The target is a protein from a Gemmatimonadota bacterium that contains an N-terminal domain of the thiol:disulfide interchange protein DsbD. The starting design is a 93-residue minibinder.

Target sequence: MRLIAALLLVATAACQGPGGRAGGAGRAPLVVFEAGPPLRLMAAPGVRINARLKPALELDGGMVLRFDSPYLTADSAYFAAPPTAALPSGPRRGTLRVSVCPSGERLCRSLEMTVAW

Starting binder: LEKLIKIVLNVIKDDPDFSKLTEDDIRRILEAFLKGEEVKVGPFTVERESENMLSVTVTVDGRERPLYIDVKDKPIAVMLGPPGSAAAAAAAQ

Computed backbone of the complex, before any changes:
């Protein structure tokens, strides 16, 4: 009976405490680029996209697309809905620059990724 | 899925760390992903990130550099992290 109770505690599962994404930061992307019309940036859970530095995609030809949304958080610092840009004609490859901010913090990180569709 | 393979090749062909991946390597990675199977390709770590997304990661100078491939019915986004040295310099400046 006591041994079963000890197994039930699965206290060894104490490793489950941090169920958040913080532990997997190096694997999952913080922002997912969605190439449908319109182009859209999807933030990972617990991540916000800085609305005061609009995301930008510089296409191989030099054209720059800016992502925006009219739906902002109450403090206007972050997008409340995924920001979008019009689907371009021409090159379908470029450098995405986006500022992302962990929830509940003021620190933001610049991300730079080559994207293609 | 031939279109997806071409998109991936276009992203990596000029990249010093990922250009080693051949069309055949990419095909094997994608086919394994769709079958729910594991695959090993040279120095690259291939992992499933979600139902429709995989990562191909290489470590360069102690930094992980991911290539993300979104495998959906729609046109697919492929996202490749910056080169370590160039990205670090650009971030500083």
């Amino acid at each position: 009976m006591r041994l079963i109770a000890a197994l039930l505690l699965v206290a060894t599962a104490a490793c489950q405490g941090p169920g958040g994404r913080a532990g997997g930061a190096g694997r999952a992307p913080l922002v997912v680029f969605e190439a449908g019309p319109p182009l859209r940036l999807m933030a990972a859970p617990g991540v916000r996209i800085n609305a005061r530095l609009k995301p930008a995609l510089e296409l191989d030809g030099g054209m720059v697309l800016r992502f925006d949304s009219p739906y902002l958080t109450a403090d206007s610092a972050y997008f409340a809905a995924p920001p979008t840009a019009a689907l371009p004609s021409g090159p379908r490859r470029g450098t995405l620059r986006v500022s992302v901010c962990p929830s509940g913090e003021r620190l933001c990180r610049s991300l730079e990724m080559t994207v293609a569709w | 899925l031939e279109k997806l393979i071409k998109i991936v090749l276009n992203v990596i062909k000029d990249d010093p760390d990922f250009s080693k991946l051949t069309e055949d390597d990419i095909r094997r990675i994608l086919e394994a992903f769709l079958k729910g199977e594991e695959v090993k390709v040279g120095p690259f770590t291939v992992e499933r990130e979600s139902e429709n997304m995989l990562s191909v990661t290489v470590t360069v100078d102690g930094r992980e550099r991911p290539l993300y491939i979104d495998v959906k019915d729609k046109p697919i986004a492929v996202m490749l992290g910056p080169p370590g040295s160039a990205a670090a310099a650009a971030a500083a400046q």

All structures and binding effects described here are computed predictions, and none comes from an experiment.

The binder lays its fourth strand alongside a target strand, with V78 and L80 making backbone hydrogen bonds to target A116 and T114. Between them, M79 reaches into a hydrophobic patch of target P29, V32, F33, M113 and V115. Nearby, M53 meets target P29 and V32, and A77 meets target F33. On the first helix, I7 and V11 cover target A116. E47, E49 and Y68 gather around target R27, while K72 forms a salt bridge with target E34.

Each step mutates the template, meaning the best design up to that point, and is compared with it. Residues belong to the binder unless marked as the target's.

## Step 1: N10E + K72D + M79S

This trio comes out behind in the prediction, and no reliable pose emerges. The old contacts suggest why. Serine is too small and polar to fill the patch as M79 does, and aspartate at 72 would repel target E34 where lysine attracts it. Neither can be blamed separately from the other or from N10E. The starting design remains the template.

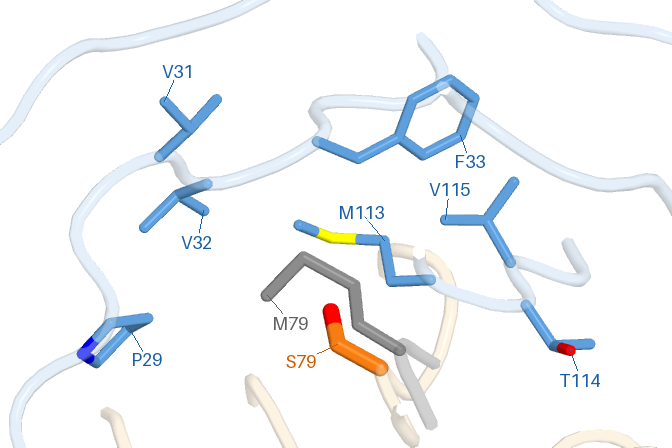
M79S beside target P29, V32, F33, M113 and V115, with the old side chain gray, the new one orange and target residues blue. The close-ups each come from a single predicted structure, whose polar contacts are dashed; a bond that most other predictions lack is treated as absent in the text.

## Step 2: N10D + D70N + P82K

The variant is superior by the score and becomes the template. N10 only grazes target R93, whereas D10 forms a salt bridge with it. Proline has no backbone NH to donate, and replacing it with K82 adds a backbone hydrogen bond with target E112, along with a hydrogen bond to target T95. N70 makes no lasting contact. The pose shifts, bringing T57 to target R27 and breaking the K72 salt bridge. The new bonds plausibly explain the gain, though their shares are unknown.

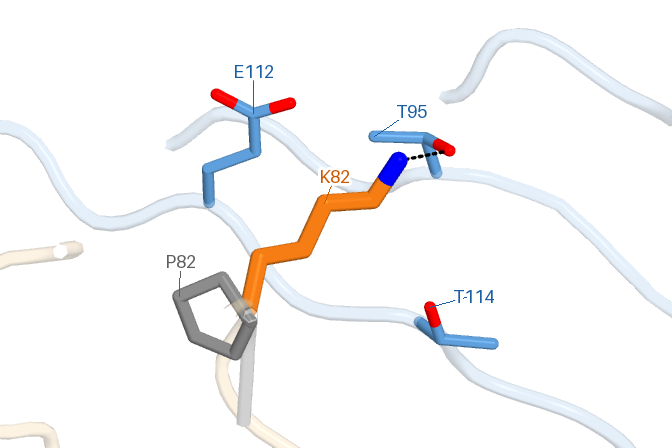
P82K with target T95, E112 and T114.

## Step 3: P75N

This single mutation comes out ahead in the prediction and is kept. P75 rests against target A35 and G36, yet N75 only brushes target G36. The benefit may be indirect: V11 regains target A116, A77 regains target F33, and D10 makes a backbone hydrogen bond with target R93. Removing a rigid proline perhaps lets the strand settle.

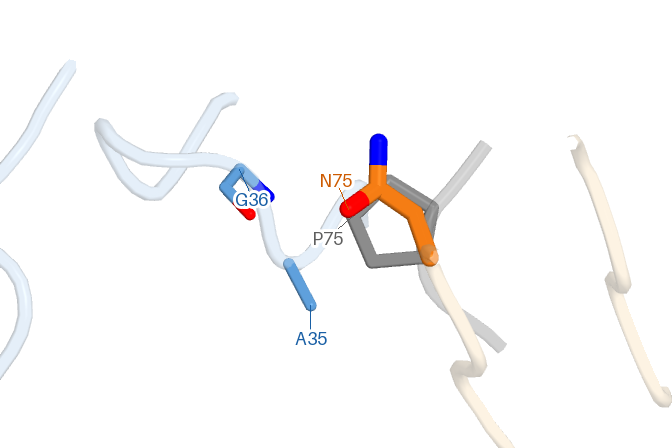
P75N near target A35 and G36.

## Step 4: I7R + A77F + L80M

By the score, this combination is inferior, so it is dropped. Locally it looks promising: R7 adds a hydrogen bond to the backbone of target W117, F77 reaches target V32 and W117 as well as F33, and M80 preserves the strand pairing. Elsewhere, T57 and A89 lose interactions with target R27, and A88 loses its backbone bond with target L30. The added bulk may disturb the fit farther away.

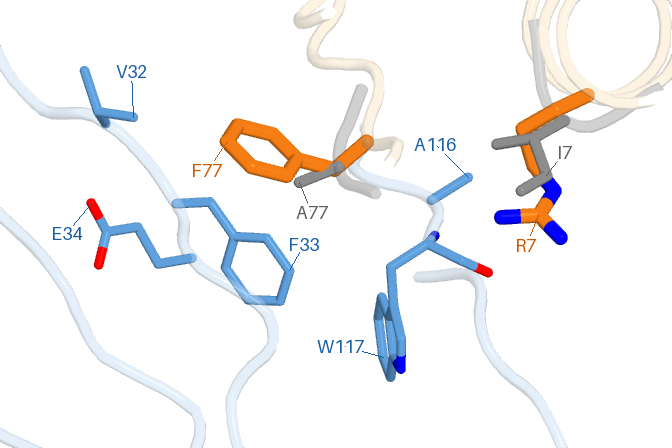
A77F and I7R among target V32, F33, A116 and W117.

## Step 5: I7T + L34R

The pair comes out ahead in the prediction and joins the template. Threonine, branched like isoleucine but smaller and more polar, still lies against target A116 and W117. Position 34, on the second helix, has no persistent target contact with either side chain. The contacts do not explain the improvement.

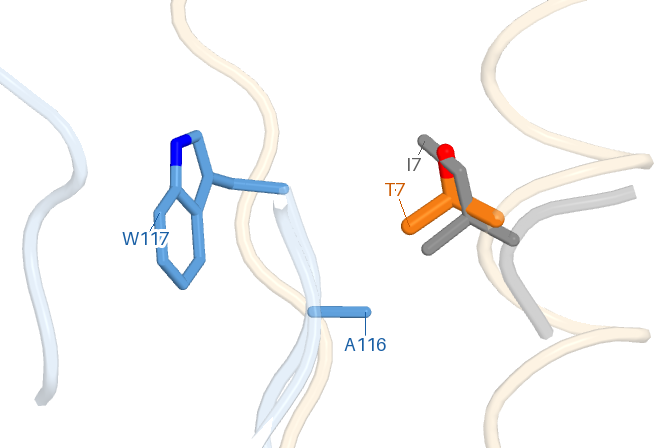
I7T next to target A116 and W117.

## Step 6: L80H + G81P + A88S

Together these are superior by the score, and all three are carried forward. H80 retains the bond with target T114, which uses the backbone and so can survive a side-chain swap. P81 sits against target M113, which glycine hardly reaches, and may also stiffen the end of the strand. S88, in the tail, trades a backbone bond with target L30 for one with target R109 and touches target R27. M79 also gains target M113, and the D10 salt bridge, which had lapsed, returns, although K82 leaves target T95. Better packing around target M113 is one plausible contributor.

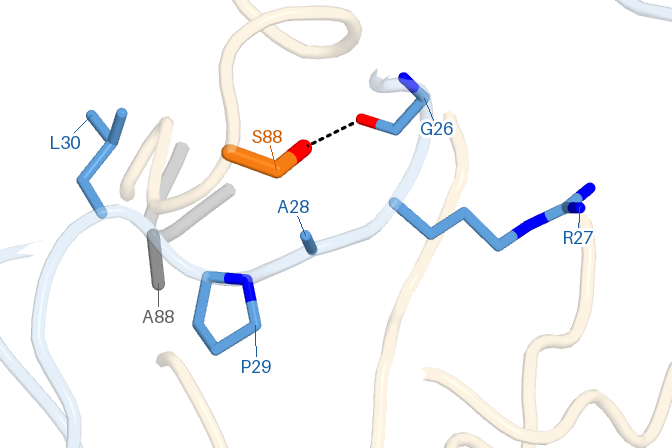
A88S near target R27, P29 and L30, with the old binder laid onto the new pose.

## Step 7: D10N + A77W + K82L

The prediction puts this variant far behind, and the template stands. Neutral N10 keeps a backbone hydrogen bond with target R93 but cannot form the salt bridge. L82 holds the backbone pairing while giving up a positive charge beside target E112. W77 spreads over target F33, E34 and A35, and the K72 salt bridge and two hydrophobic contacts, from I76 and P81, disappear. Lost charges and crowding could both contribute.

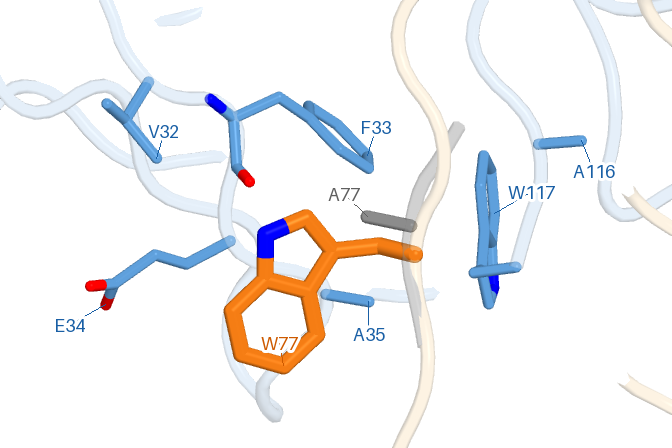
A77W with target F33, E34 and A35.

## Step 8: K3I + T57Y + A89G

This set is inferior by the score and is discarded. I3 removes a positive charge close to target R92, which might be expected to help, and Y57 touches target R27 as threonine does. With G89, however, the neighbouring A86 and S88 lose their backbone hydrogen bonds with target R109. Glycine may loosen the tail, though it is not tested alone.

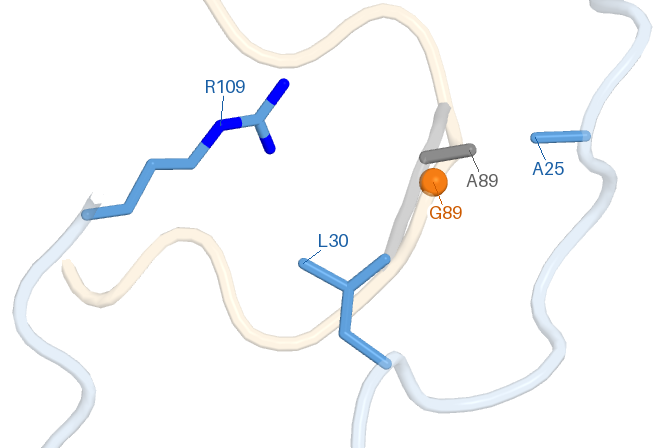
A89G near target A25, L30 and R109.

## Step 9: K82Q

On its own, this mutation comes out far behind in the prediction, so lysine stays. Q82 keeps both the backbone bond and the packing with target E112, and even adds a hydrogen bond to target T114. Meanwhile, the tail's bonds with target R109 and the T57 contact with target R27 vanish. Lysine's positive charge probably suits the surroundings of acidic target E112, although no salt bridge is modelled. An extra hydrogen bond does not guarantee a better design.

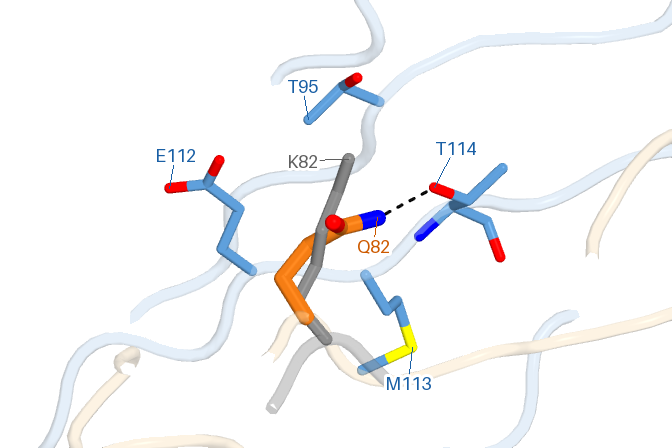
K82Q beside target E112, M113 and T114.

## Step 10: E64D + A77E + A86M

The result is far inferior by the score, with no dependable pose, and is set aside. In the template, E64 forms a salt bridge with target R27, A77 lies against target F33, and A86 fits against target R109. A shorter acid, a charge beside an aromatic ring and a bulkier tail could each upset these contacts.

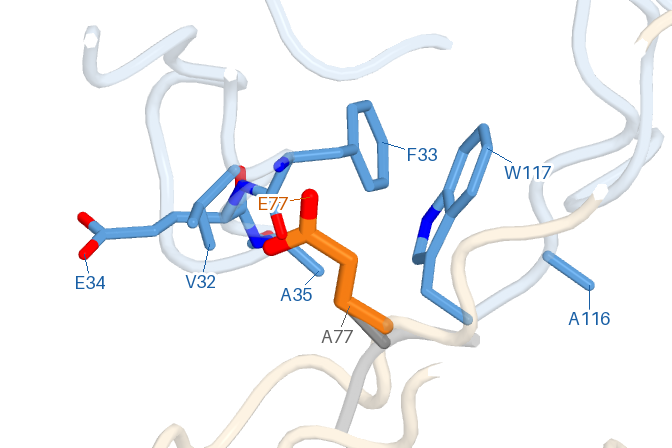
A77E near target V32, F33 and E34, with the variant laid onto the earlier design's pose.

## Step 11: P81N

Asparagine here comes out behind in the prediction, and proline is retained. N81 gives up target M113 and only skims target E112. The pose moves, separating I76 from target W117, M79 from target P29 and A86 from target R109. This single change suggests that proline's nonpolar ring, its rigidity or both help align the strand.

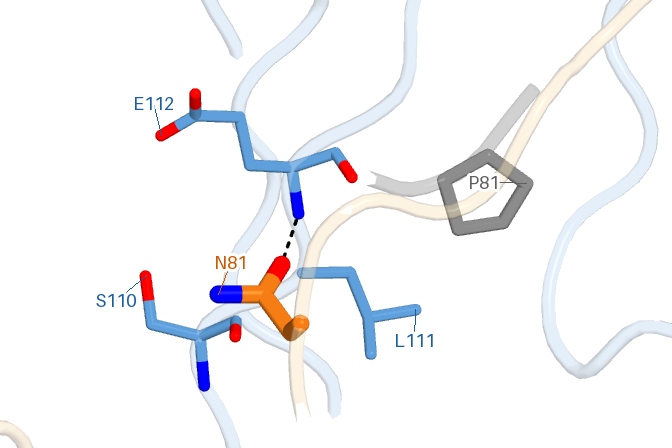
P81N near target S110, L111 and E112, with the old binder laid onto the new pose.

## Step 12: E47K + E64T

By the score the pair is inferior, leaving the template unchanged. Both glutamates form salt bridges with target R27, and neither replacement can: threonine is neutral, and lysine shares arginine's charge. T57 and Y68 also lose their packing against that arginine, suggesting that the acids hold it in place for their neighbours.

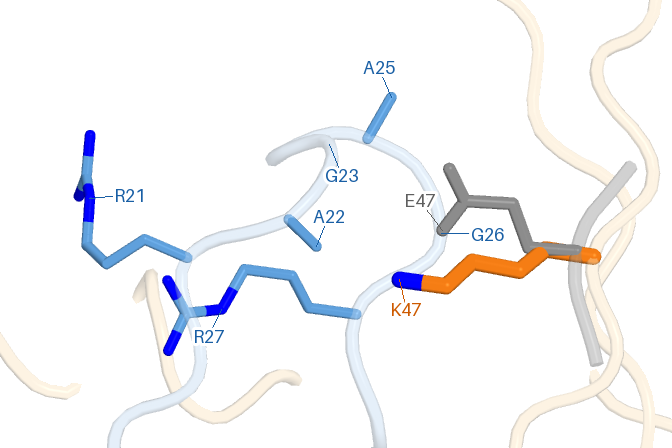
E47K by target A25, G26 and R27.

## Step 13: N70F + K82N + S85A

These mutations come out far behind in the prediction and are not kept. F70 gains contact with target V32, and N82 adds a hydrogen bond to target E112, but A85 loses serine's bond to that residue's backbone. The K72 salt bridge and tail bonds with target R109 and L30 also go. As in step 9, a neutral amide replaces K82, which may account for much of the loss.

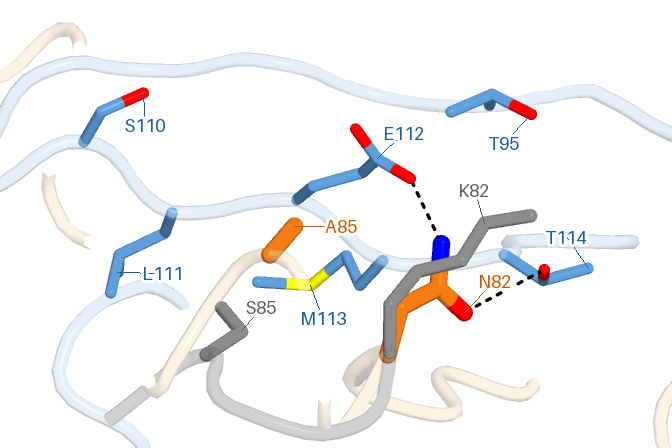
K82N and S85A around target L111, E112 and M113.

## Step 14: E47D + P81V

This variant is inferior by the score and is dropped. D47 preserves the salt bridge with target R27, whereas V81 has no stable hold on the target. The pose shifts, bringing D73 to target E34 and A35 at the expense of contacts from V11, K72 and I76. Step 11 makes the loss of proline the likelier cause, and a nonpolar side chain alone appears insufficient at 81.

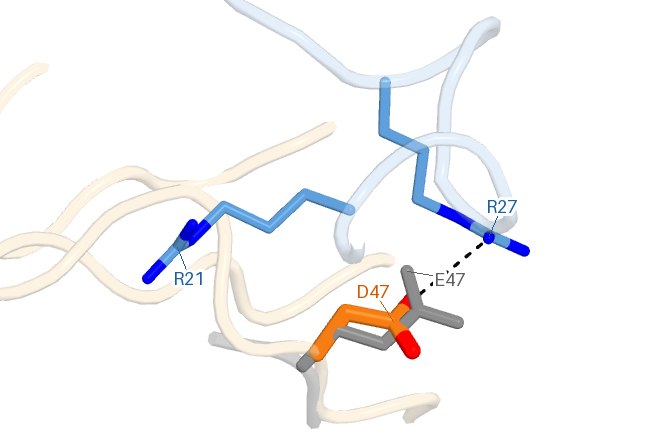
E47D with target R21 and R27.

## Step 15: V11S + T57D + A92G

The prediction places this trio far behind the template, which stays. Small, polar S11 loses valine's snug contact with target T114 and A116, and the adjacent D10 salt bridge breaks. D57 fails to engage target R27 despite its opposite charge, and E47 and Y68 lose interactions there too. Position 92 makes no lasting contact either way. Two parts of the interface seem to weaken at once.

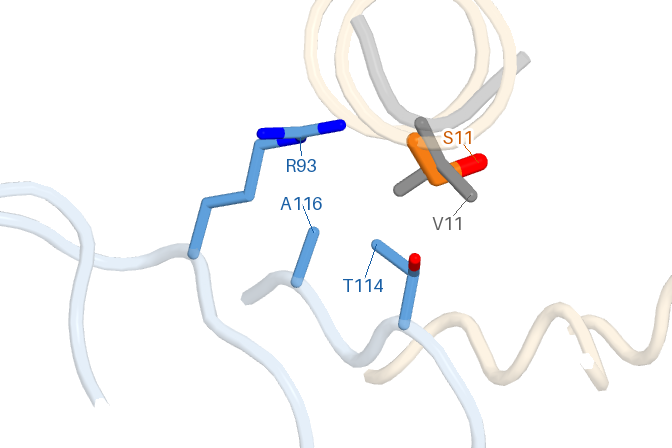
V11S facing target R93, T114 and A116.

## Step 16: A77S + H80L + K82P

Far inferior by the score, this combination is not adopted. S77 adds a hydrogen bond to the backbone of target F33, and L80 keeps the bond with target T114. P82, however, loses the backbone bond with target E112 along with lysine's charge, a likely source of the decline. Interactions from D10, E49 and I76 disappear as well.

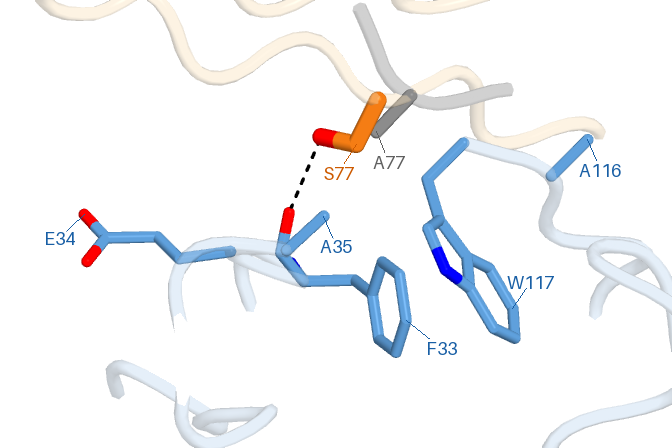
A77S beside target F33, E34 and A35.

## Step 17: E47L + S55T + K82V

The variant comes out far behind in the prediction and is discarded. L47 cannot form a salt bridge with target R27, and T55, like serine, scarcely reaches it. As the pose shifts, E49 and T57 also let go of that arginine. V82 keeps the backbone bond with target E112 and adds contact with target M113, but nonpolar packing apparently cannot make up for the two lost charges.

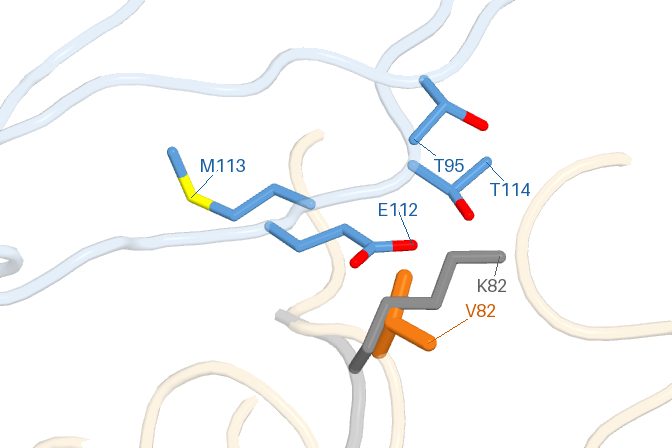
K82V with target E112, M113 and T114.

## Step 18: V78A + A92E

This pair is far inferior by the score and yields no trustworthy pose, so the template is retained. V78 bonds with target A116 through its backbone, which alanine could also do. Valine favors a strand conformation more strongly, however, and may support the binder's own fold. A92 has no regular target contact, but an effect of the new charge cannot be excluded.

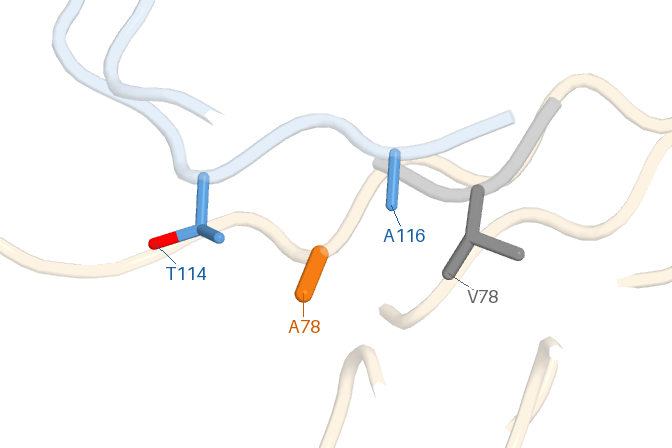
V78A near target T114 and A116, with the variant laid onto the earlier design's pose.

## The final design

The best design overall is the template from step 6, carrying I7T + N10D + L34R + D70N + P75N + L80H + G81P + P82K + A88S. It comes out far ahead of the start in the prediction, and its interface is modelled with confidence.

Final binder: LEKLIKTVLDVIKDDPDFSKLTEDDIRRILEAFRKGEEVKVGPFTVERESENMLSVTVTVDGRERPLYINVKDKNIAVMHPKPGSAASAAAAQ

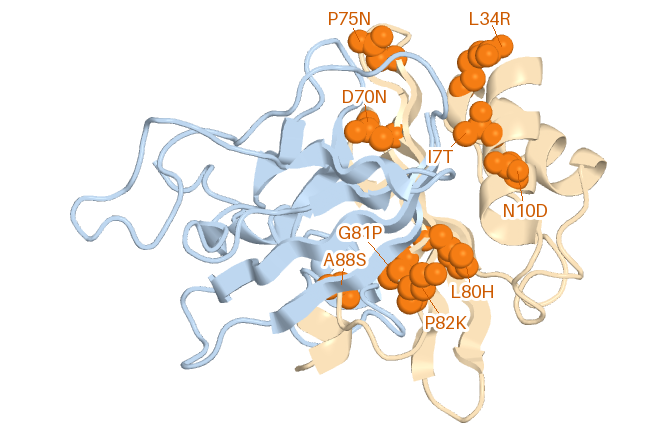
The final complex, with the target pale blue, the binder pale orange and side chains that differ from the start as orange spheres.

## What this target wants

The predictions favor a binder strand whose backbone at 78, 80 and 82 pairs with target A116, T114 and E112. Along it, they favor valine at 78, a long hydrophobic side chain at 79 and a small alanine at 77. Single mutations give the clearest evidence: asparagine over proline at 75, proline over asparagine at 81, and lysine over glutamine at 82.

Around that strand, the favored design places acids at 47 and 64 beside target R27, supported by E49, T57 and Y68. It pairs D10 with target R93 and K72 with target E34, covers target A116 with the compact T7 and V11, and anchors its tail to target R109 and L30. These preferences are less certain, since they rest on grouped mutations or modelled contacts alone.

The predictions argue against removing the charge at 82, replacing P81, stripping the acids around target R27, putting serine at 11 or 79, or enlarging A77. Above all, they discourage accepting a new local contact at the cost of established ones elsewhere in the interface.